Nanobody variants against UPF0291 protein Ccel_0587

Target, the bacterial UPF0291 protein Ccel_0587: MEKSRIERLNELAKKAKSGSLTSSELAERDKLRKEYIEAFRANLKATLDNTVIVDADGNRKSLRKDN

Starting nanobody, numbered sequentially along the chain: EVQLVESGGGLVQPGGSLRLSCAASGFDFDDYHMYWVRQAPGKGLEWVATILDQGDATYYVDSVKGRFTISRDNAKKSLYLQMNSLRAEDTAVYYCARTMSSDIYPSDADRRFHYRGQGTLVTVSS

Structure prediction before any mutation:
């Protein structure tokens, strides 16, 4: 999913928190969110391989890559 | 400050079930994707499951698909893991984790999350 569409999705999500969306904006957000969900699923392994975990002390750890 | 408190672990026989809970406070819970991770004795951290902010999209590591169910209750600020058909290989300390990104929907390049609790121990043994 292109970065510009993720940015637009976040913009609409933030607008919904501070106010209301128009009918057009609601439809746009729902479409973009569905795209995000499917892109997340399609890239799950690659996403997890690049994920960093930070513990309570601030130490950075990588996930185990066997999965 | 962010607090995540895991509970519900215990000793169970193979084939048994447990339900883990994670109580969240100090942040707007419904703005964050949530994760379960686990650490078996002497092993590294393993991702188990992910649930998106609205609870409508879930993702699982292959070894737990069909056996584990991640869920959330945003009104109660709680995350859950229902574990069925437990196996010895599921023995681990389980942690809940939250995304660290300031965006509700992080990009692939900015996926970081942290755990802050002591975890809850699940032991599967006959």
């Amino acid at each position: 999913m292109e970065k510009s569409r993720i940015e637009r999705l976040n913009e609409l999500a933030k607008k919904a928190k501070s106010g209301s969306l128009t009918s057009s904006e609601l439809a746009e957000r729902d479409k973009l969110r569905k795209e995000y969900i499917e892109a997340f699923r399609a890239n799950l392994k690659a996403t997890l391989d690049n994920t960093v975990i930070v513990d309570a002390d601030g130490n950075r750890k990588s996930l185990r890559k066997d999965n | 400050e962010v607090q995540l408190v895991e509970s519900g672990g215990g000793l169970v026989q193979p084939g048994g079930s447990l339900r883990l809970s994670c109580a969240a406070s100090g942040f707007d819970f419904d703005d964050y994707h949530m994760y379960w991770v686990r650490q078996a004795p002497g092993k590294g951290l393993e991702w188990v499951a992910t649930i998106l902010d609205q609870g409508d999209a879930t993702y699982y590591v292959d070894s737990v698909k069909g056996r584990f169910t991640i869920s959330r209750d945003n009104a109660k600020k709680s995350l859950y893991l229902q574990m069925n058909s437990l196996r010895a290989e599921d023995t681990a300390v389980y942690y809940c984790a939250r995304t660290m990104s300031s965006d509700i929907y992080p990009s692939d390049a900015d996926r970081r999350f942290h755990y802050r609790g002591q975890g809850t121990l699940v032991t599967v043994s006959s």

All structures and binding outcomes described here are predicted by computation, and none is measured.

1. The first round changes the nanobody from D to E at position 53 (CDR2) and from I to T at position 104 (CDR3). D53 forms a salt bridge with target R33, while I104 rests against target A13 and hydrogen-bonds to target N10 through its backbone. Predicted binding is stronger, and the variant becomes the parent sequence. The salt bridge and hydrogen bond persist and the A13 packing is lost, so the contacts do not explain the gain.

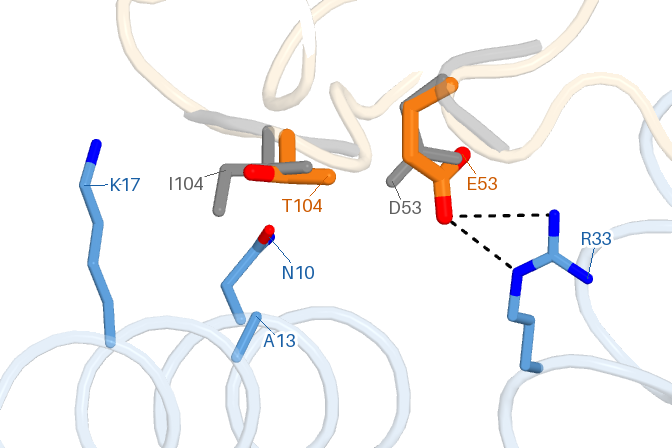
Changes I to T at position 104 and D to E at position 53, with old side chains gray, new ones orange and target N10, A13, K17 and R33 blue. The close-ups each come from a single predicted structure, whose polar contacts are dashed; the description keeps to bonds found in a majority of the models.

2. This round combines Y to Q at position 35 (CDR1) with Y to N at position 105 and D to G at position 110 (both CDR3). Y35 grazes target F40, D110 has no steady partner, and Y105 lies against target L9, N10, R33 and Y36. Together the changes are predicted to stabilize the complex, and all are kept. N105 meets target M1 and I6 instead, while Q35 and G110 make only glancing contacts. No single change can be credited.

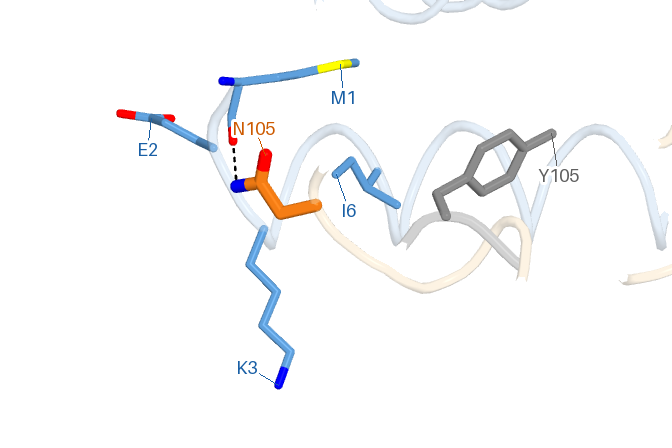
Y to N at position 105 near target M1, E2, K3 and I6, with the old nanobody overlaid on the new pose.

3. The changes are Y to D at position 59 (CDR2) and Y to M at position 115 (CDR3). Y59 hydrogen-bonds to the backbone of target I37 and covers target F40, R41 and L44; Y115 touches target V54. Predicted binding is much weaker, and the parent sequence stands. No reliable pose emerges, though a carboxylate plausibly suits the largely nonpolar patch beneath Y59 poorly.

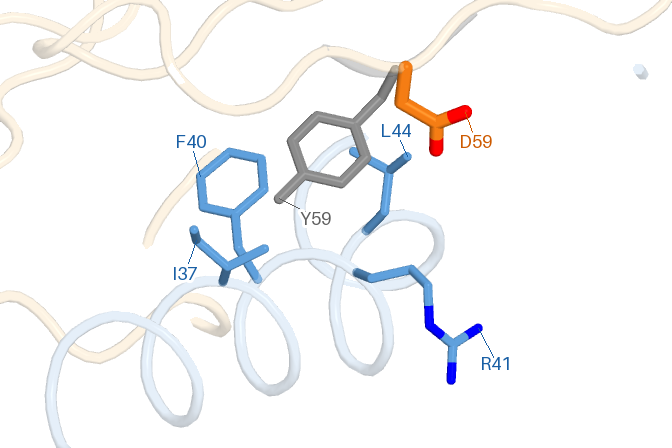
Y to D at position 59, overlaid on the earlier pose, with target I37, F40, R41 and L44.

4. In CDR3, N to G at position 105 accompanies H to L at position 114. N105 contacts target M1 and I6, while H114 touches target T51 and pairs its backbone with target V52 and V54. The combination is predicted to destabilize the complex greatly and is dropped. L114 keeps the pairing and adds target I53, but G105 makes no lasting contact, which suggests that glycine is the costly change.

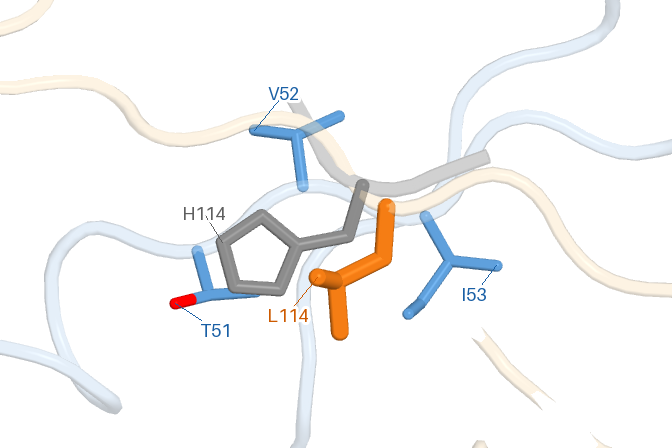
H to L at position 114 beside target T51, V52 and I53.

5. Next come T to I at position 104 and N to Y at position 105. T104 brushes target I6 and Y36, and N105 contacts target M1 and I6. Predicted binding is stronger, so both enter the parent sequence. I104 regains target A13, both backbones hydrogen-bond to target N10, and Y105 spans target L9, N10, A13, R33 and Y36, hydrogen-bonding to R33. The larger side chains probably cover this helical surface more fully.

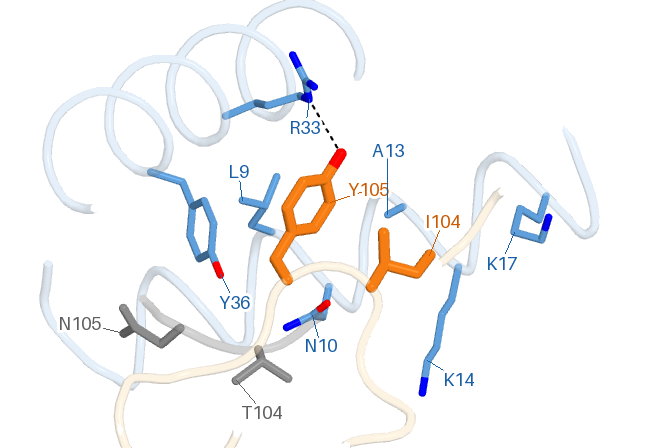
N to Y at position 105 and T to I at position 104 near target N10, A13, R33 and Y36, with the old nanobody overlaid on the new pose.

6. The sole change is R to W at position 112 (CDR3), where arginine pairs its backbone with target V52. The variant has weaker predicted binding and is set aside. W112 adds packing against target F40, T47 and T51, but nanobody H33 and R111 lose contacts with target Y36. The bulky ring may disturb its neighbours more than it contributes.

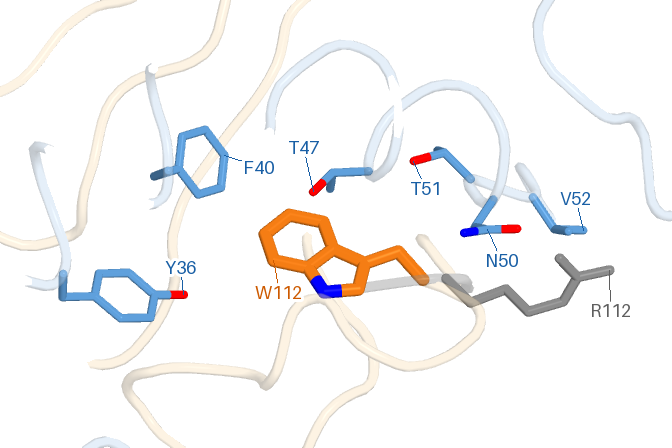
R to W at position 112 with target Y36, F40, T47, N50, T51 and V52.

7. This round pairs Y to V at position 59 with A to Y at position 97 (CDR3). Y59 engages target I37, F40 and R41, whereas A97 scarcely reaches target I53. Predicted binding is far weaker, and neither change is kept. The pose shifts, with Y97 against I53 and V59 lacking both the I37 hydrogen bond and the F40 contact. Either the lost ring or the added bulk could be responsible.

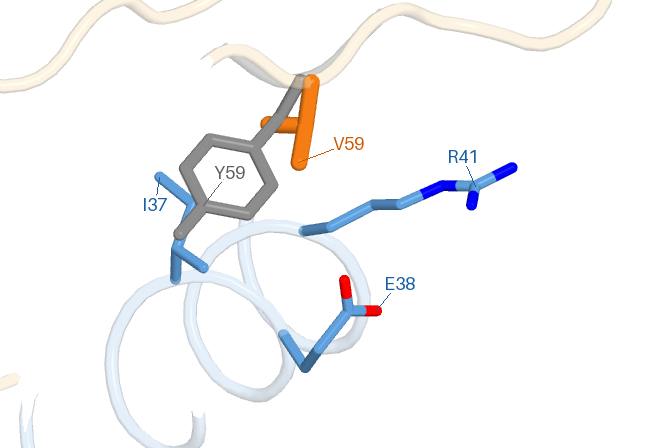
Y to V at position 59 near target I37, E38 and R41, with the old nanobody overlaid on the new pose.

8. Y to V at position 105 is made alone, replacing the ring that contacts target L9, N10, A13, R33 and Y36. It is predicted to destabilize the complex severely, so tyrosine stays. V105 finds no steady partner, the pose moves, and nanobody D28 and D31 lose contacts with target K17. The tyrosine appears to anchor this side of the interface in a way that the short valine cannot.

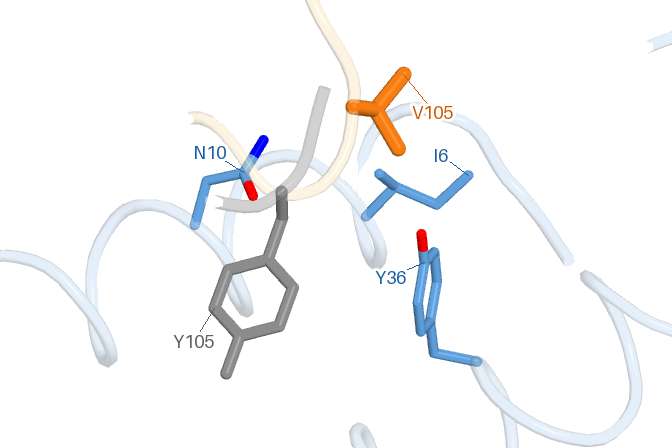
Y to V at position 105 near target I6, N10 and Y36, with the old nanobody overlaid on the new pose.

9. The changes are D to Q at position 56 (CDR2), Y to M at position 59 and P to Y at position 106 (CDR3). D56 forms a salt bridge with target R33, Y59 engages target I37, F40 and R41, and the P106 backbone hydrogen-bonds to target Y36. Much weaker predicted binding leaves the parent sequence unchanged. Without a dependable pose, the losses of a charge, an aromatic ring and proline's rigidity all remain possible causes.

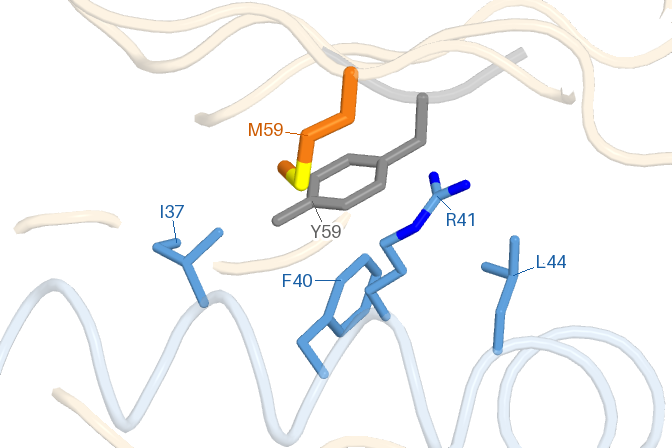
Y to M at position 59 with target I37, F40, R41 and L44.

10. Q to E at position 54 (CDR2) joins I to P at position 104 and R to K at position 111 (CDR3). Q54 lies against target R33, I104 contacts target N10 and A13, and R111 engages target Y36, F40 and T47. Predicted binding is far weaker, and the set is discarded. In a shifted pose, E54 forms salt bridges with target R29 and R33, but P104 and K111 only skim the surface. The new charge pairs apparently cannot offset the loosened CDR3.

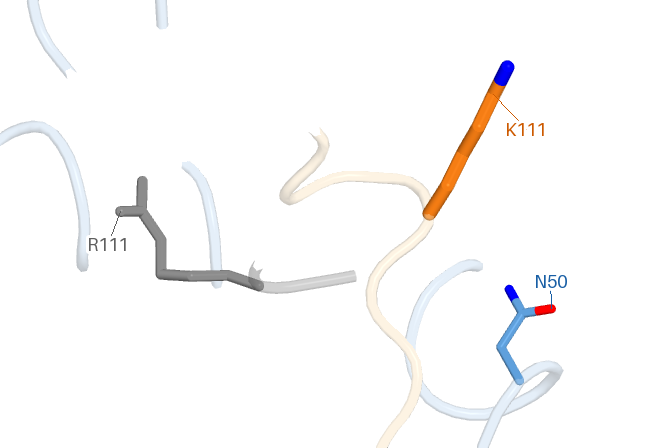
R to K at position 111 near target N50, with the old nanobody overlaid on the new pose.

11. H to L at position 114 is now made alone. H114 touches target I53 and pairs its backbone with target V52 and V54. The change is predicted to stabilize the complex and joins the parent sequence. L114 retains these contacts and adds target T51, while nanobody R112 gains target T47 and N50. Leucine probably suits this largely nonpolar strand better, which further implicates glycine in round 4.

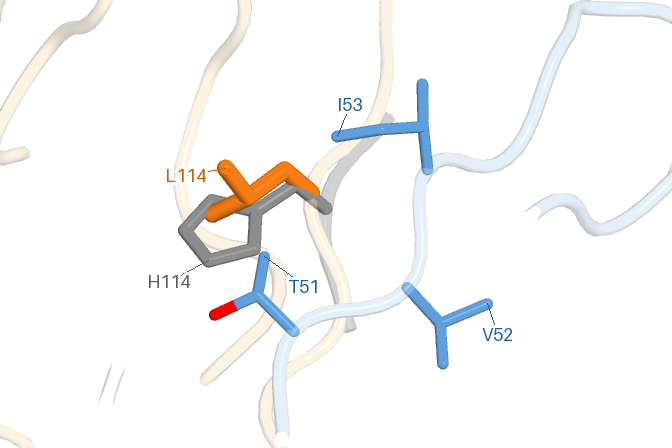
H to L at position 114 with target T51, V52 and I53.

12. This round makes Y to D at position 105 and P to V at position 106. Y105 spans target L9, N10, A13, R33 and Y36, and the P106 backbone also bonds to Y36. Predicted binding is much weaker, and both changes are dropped. The pose is uncertain, but loss of the tyrosine is a likely contributor, as in round 8.

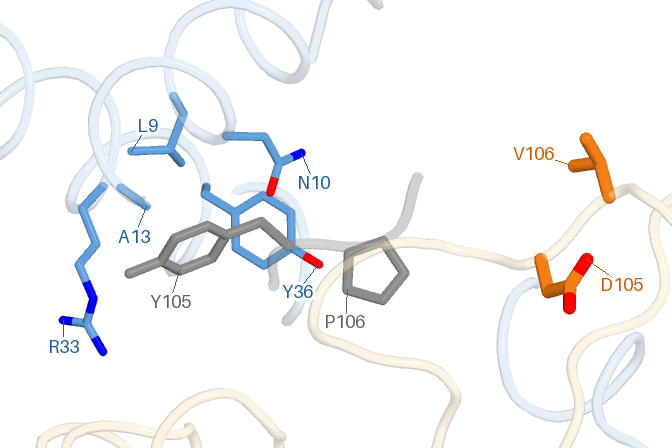
Y to D at position 105 and P to V at position 106, overlaid on the earlier pose, with target L9, N10, A13, R33 and Y36.

13. I to L at position 104 comes with R to Q at position 112. I104 contacts target N10 and A13, while R112 touches target T47 and pairs its backbone with target N50 and V52. The pair is predicted to destabilize the complex markedly and is not retained. Both new residues keep those contacts, and although nanobody H33 loses target Y36, the contacts do not account for so large an effect.

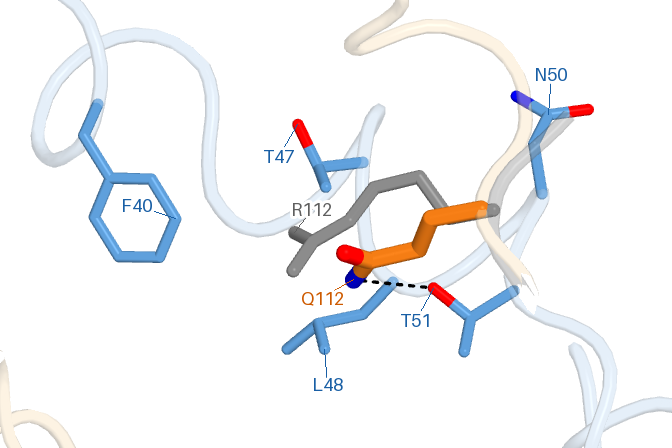
R to Q at position 112 with target F40, T47, L48, N50 and T51.

14. The changes are D to W at position 31 (CDR1) and P to I at position 106. D31 forms a salt bridge with target K17, and the P106 backbone bonds to target Y36. Predicted binding is weaker, so the parent sequence stands. W31 lies against target K14 and K17, and I106 keeps the backbone bond. Lost charge or loop rigidity may be the cost, although nanobody D30 picks up a salt bridge with K17.

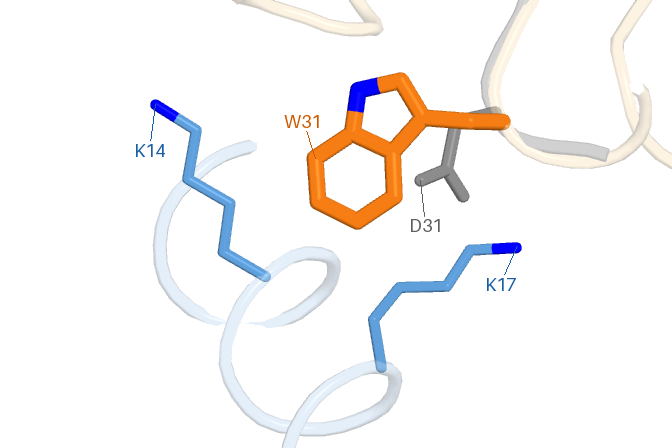
D to W at position 31 beside target K14 and K17.

15. This round combines E to D at position 53, I to P at position 104 and G to D at position 110. E53 pairs with target R33, I104 contacts target N10 and A13, and G110 grazes target N50. With far weaker predicted binding, none is carried forward. D53 keeps the salt bridge, D110 has no steady partner, and nanobody R112 loses target T47 and N50. P104 loses the N10 hydrogen bond, perhaps because proline lacks an amide hydrogen, but its share of the outcome is unresolved.

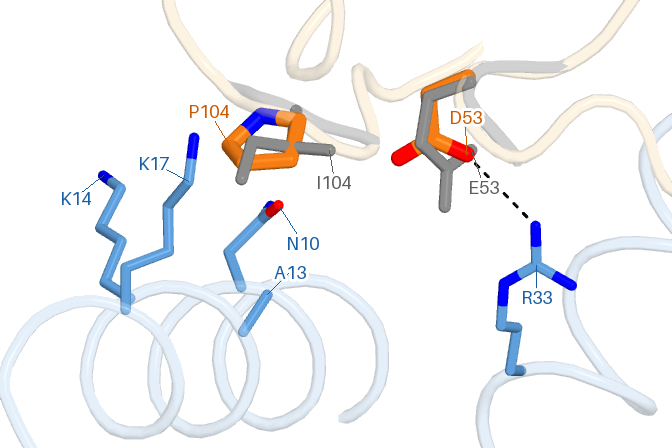
I to P at position 104 and E to D at position 53 with target N10, A13, K14, K17 and R33.

16. I to N at position 104 accompanies Y to W at position 105. The old residues both contact target N10 and A13, and Y105 also reaches target L9, R33 and Y36. The changes are predicted to destabilize the complex greatly and are rejected. No trustworthy pose is available to explain this, though tryptophan may fit poorly in place of tyrosine.

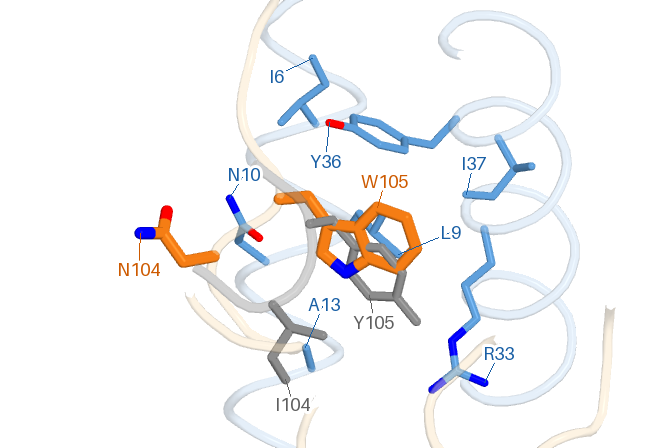
Y to W at position 105 and I to N at position 104 with target L9, N10, A13, R33 and Y36.

The best design overall comes from round 11. It differs from the start by Q35, E53, G110 and L114, and has much stronger predicted binding and a confidently modelled interface.

Final sequence: EVQLVESGGGLVQPGGSLRLSCAASGFDFDDYHMQWVRQAPGKGLEWVATILEQGDATYYVDSVKGRFTISRDNAKKSLYLQMNSLRAEDTAVYYCARTMSSDIYPSDAGRRFLYRGQGTLVTVSS

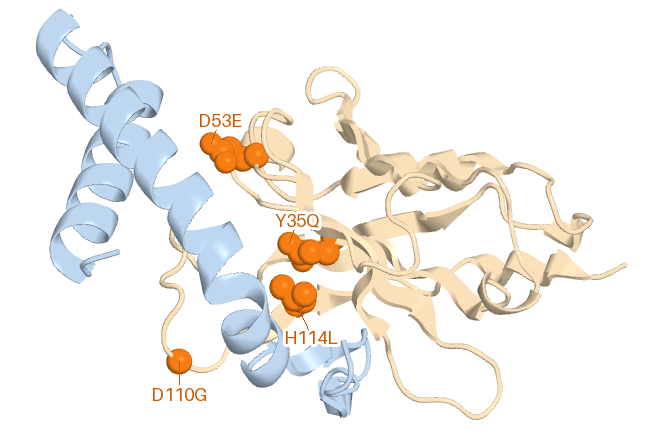
The final complex, with the target pale blue, the nanobody pale orange and side chains that differ from the start as orange spheres.

Against the target's helices, the predictions favor tyrosine at nanobody position 105, next to I104 and P106, whose backbones bond to target N10 and Y36. They also favor tyrosine at position 59 over target I37, F40 and R41, although it is never changed alone. Acidic side chains meet the target's basic ones, with positions 53 and 56 facing R33 and positions 28 and 31 facing K17.

Along the target strand from T51 to D55, the predictions favor backbone pairing through nanobody positions 112, 114 and 116, with leucine over histidine at 114 and arginine over tryptophan at 112. Framework L45 and W47 supply further nonpolar packing. The clearest changes to avoid are valine at 105 and tryptophan at 112. Combined changes also argue against proline at 104 and against replacing the nanobody's Y59 or P106.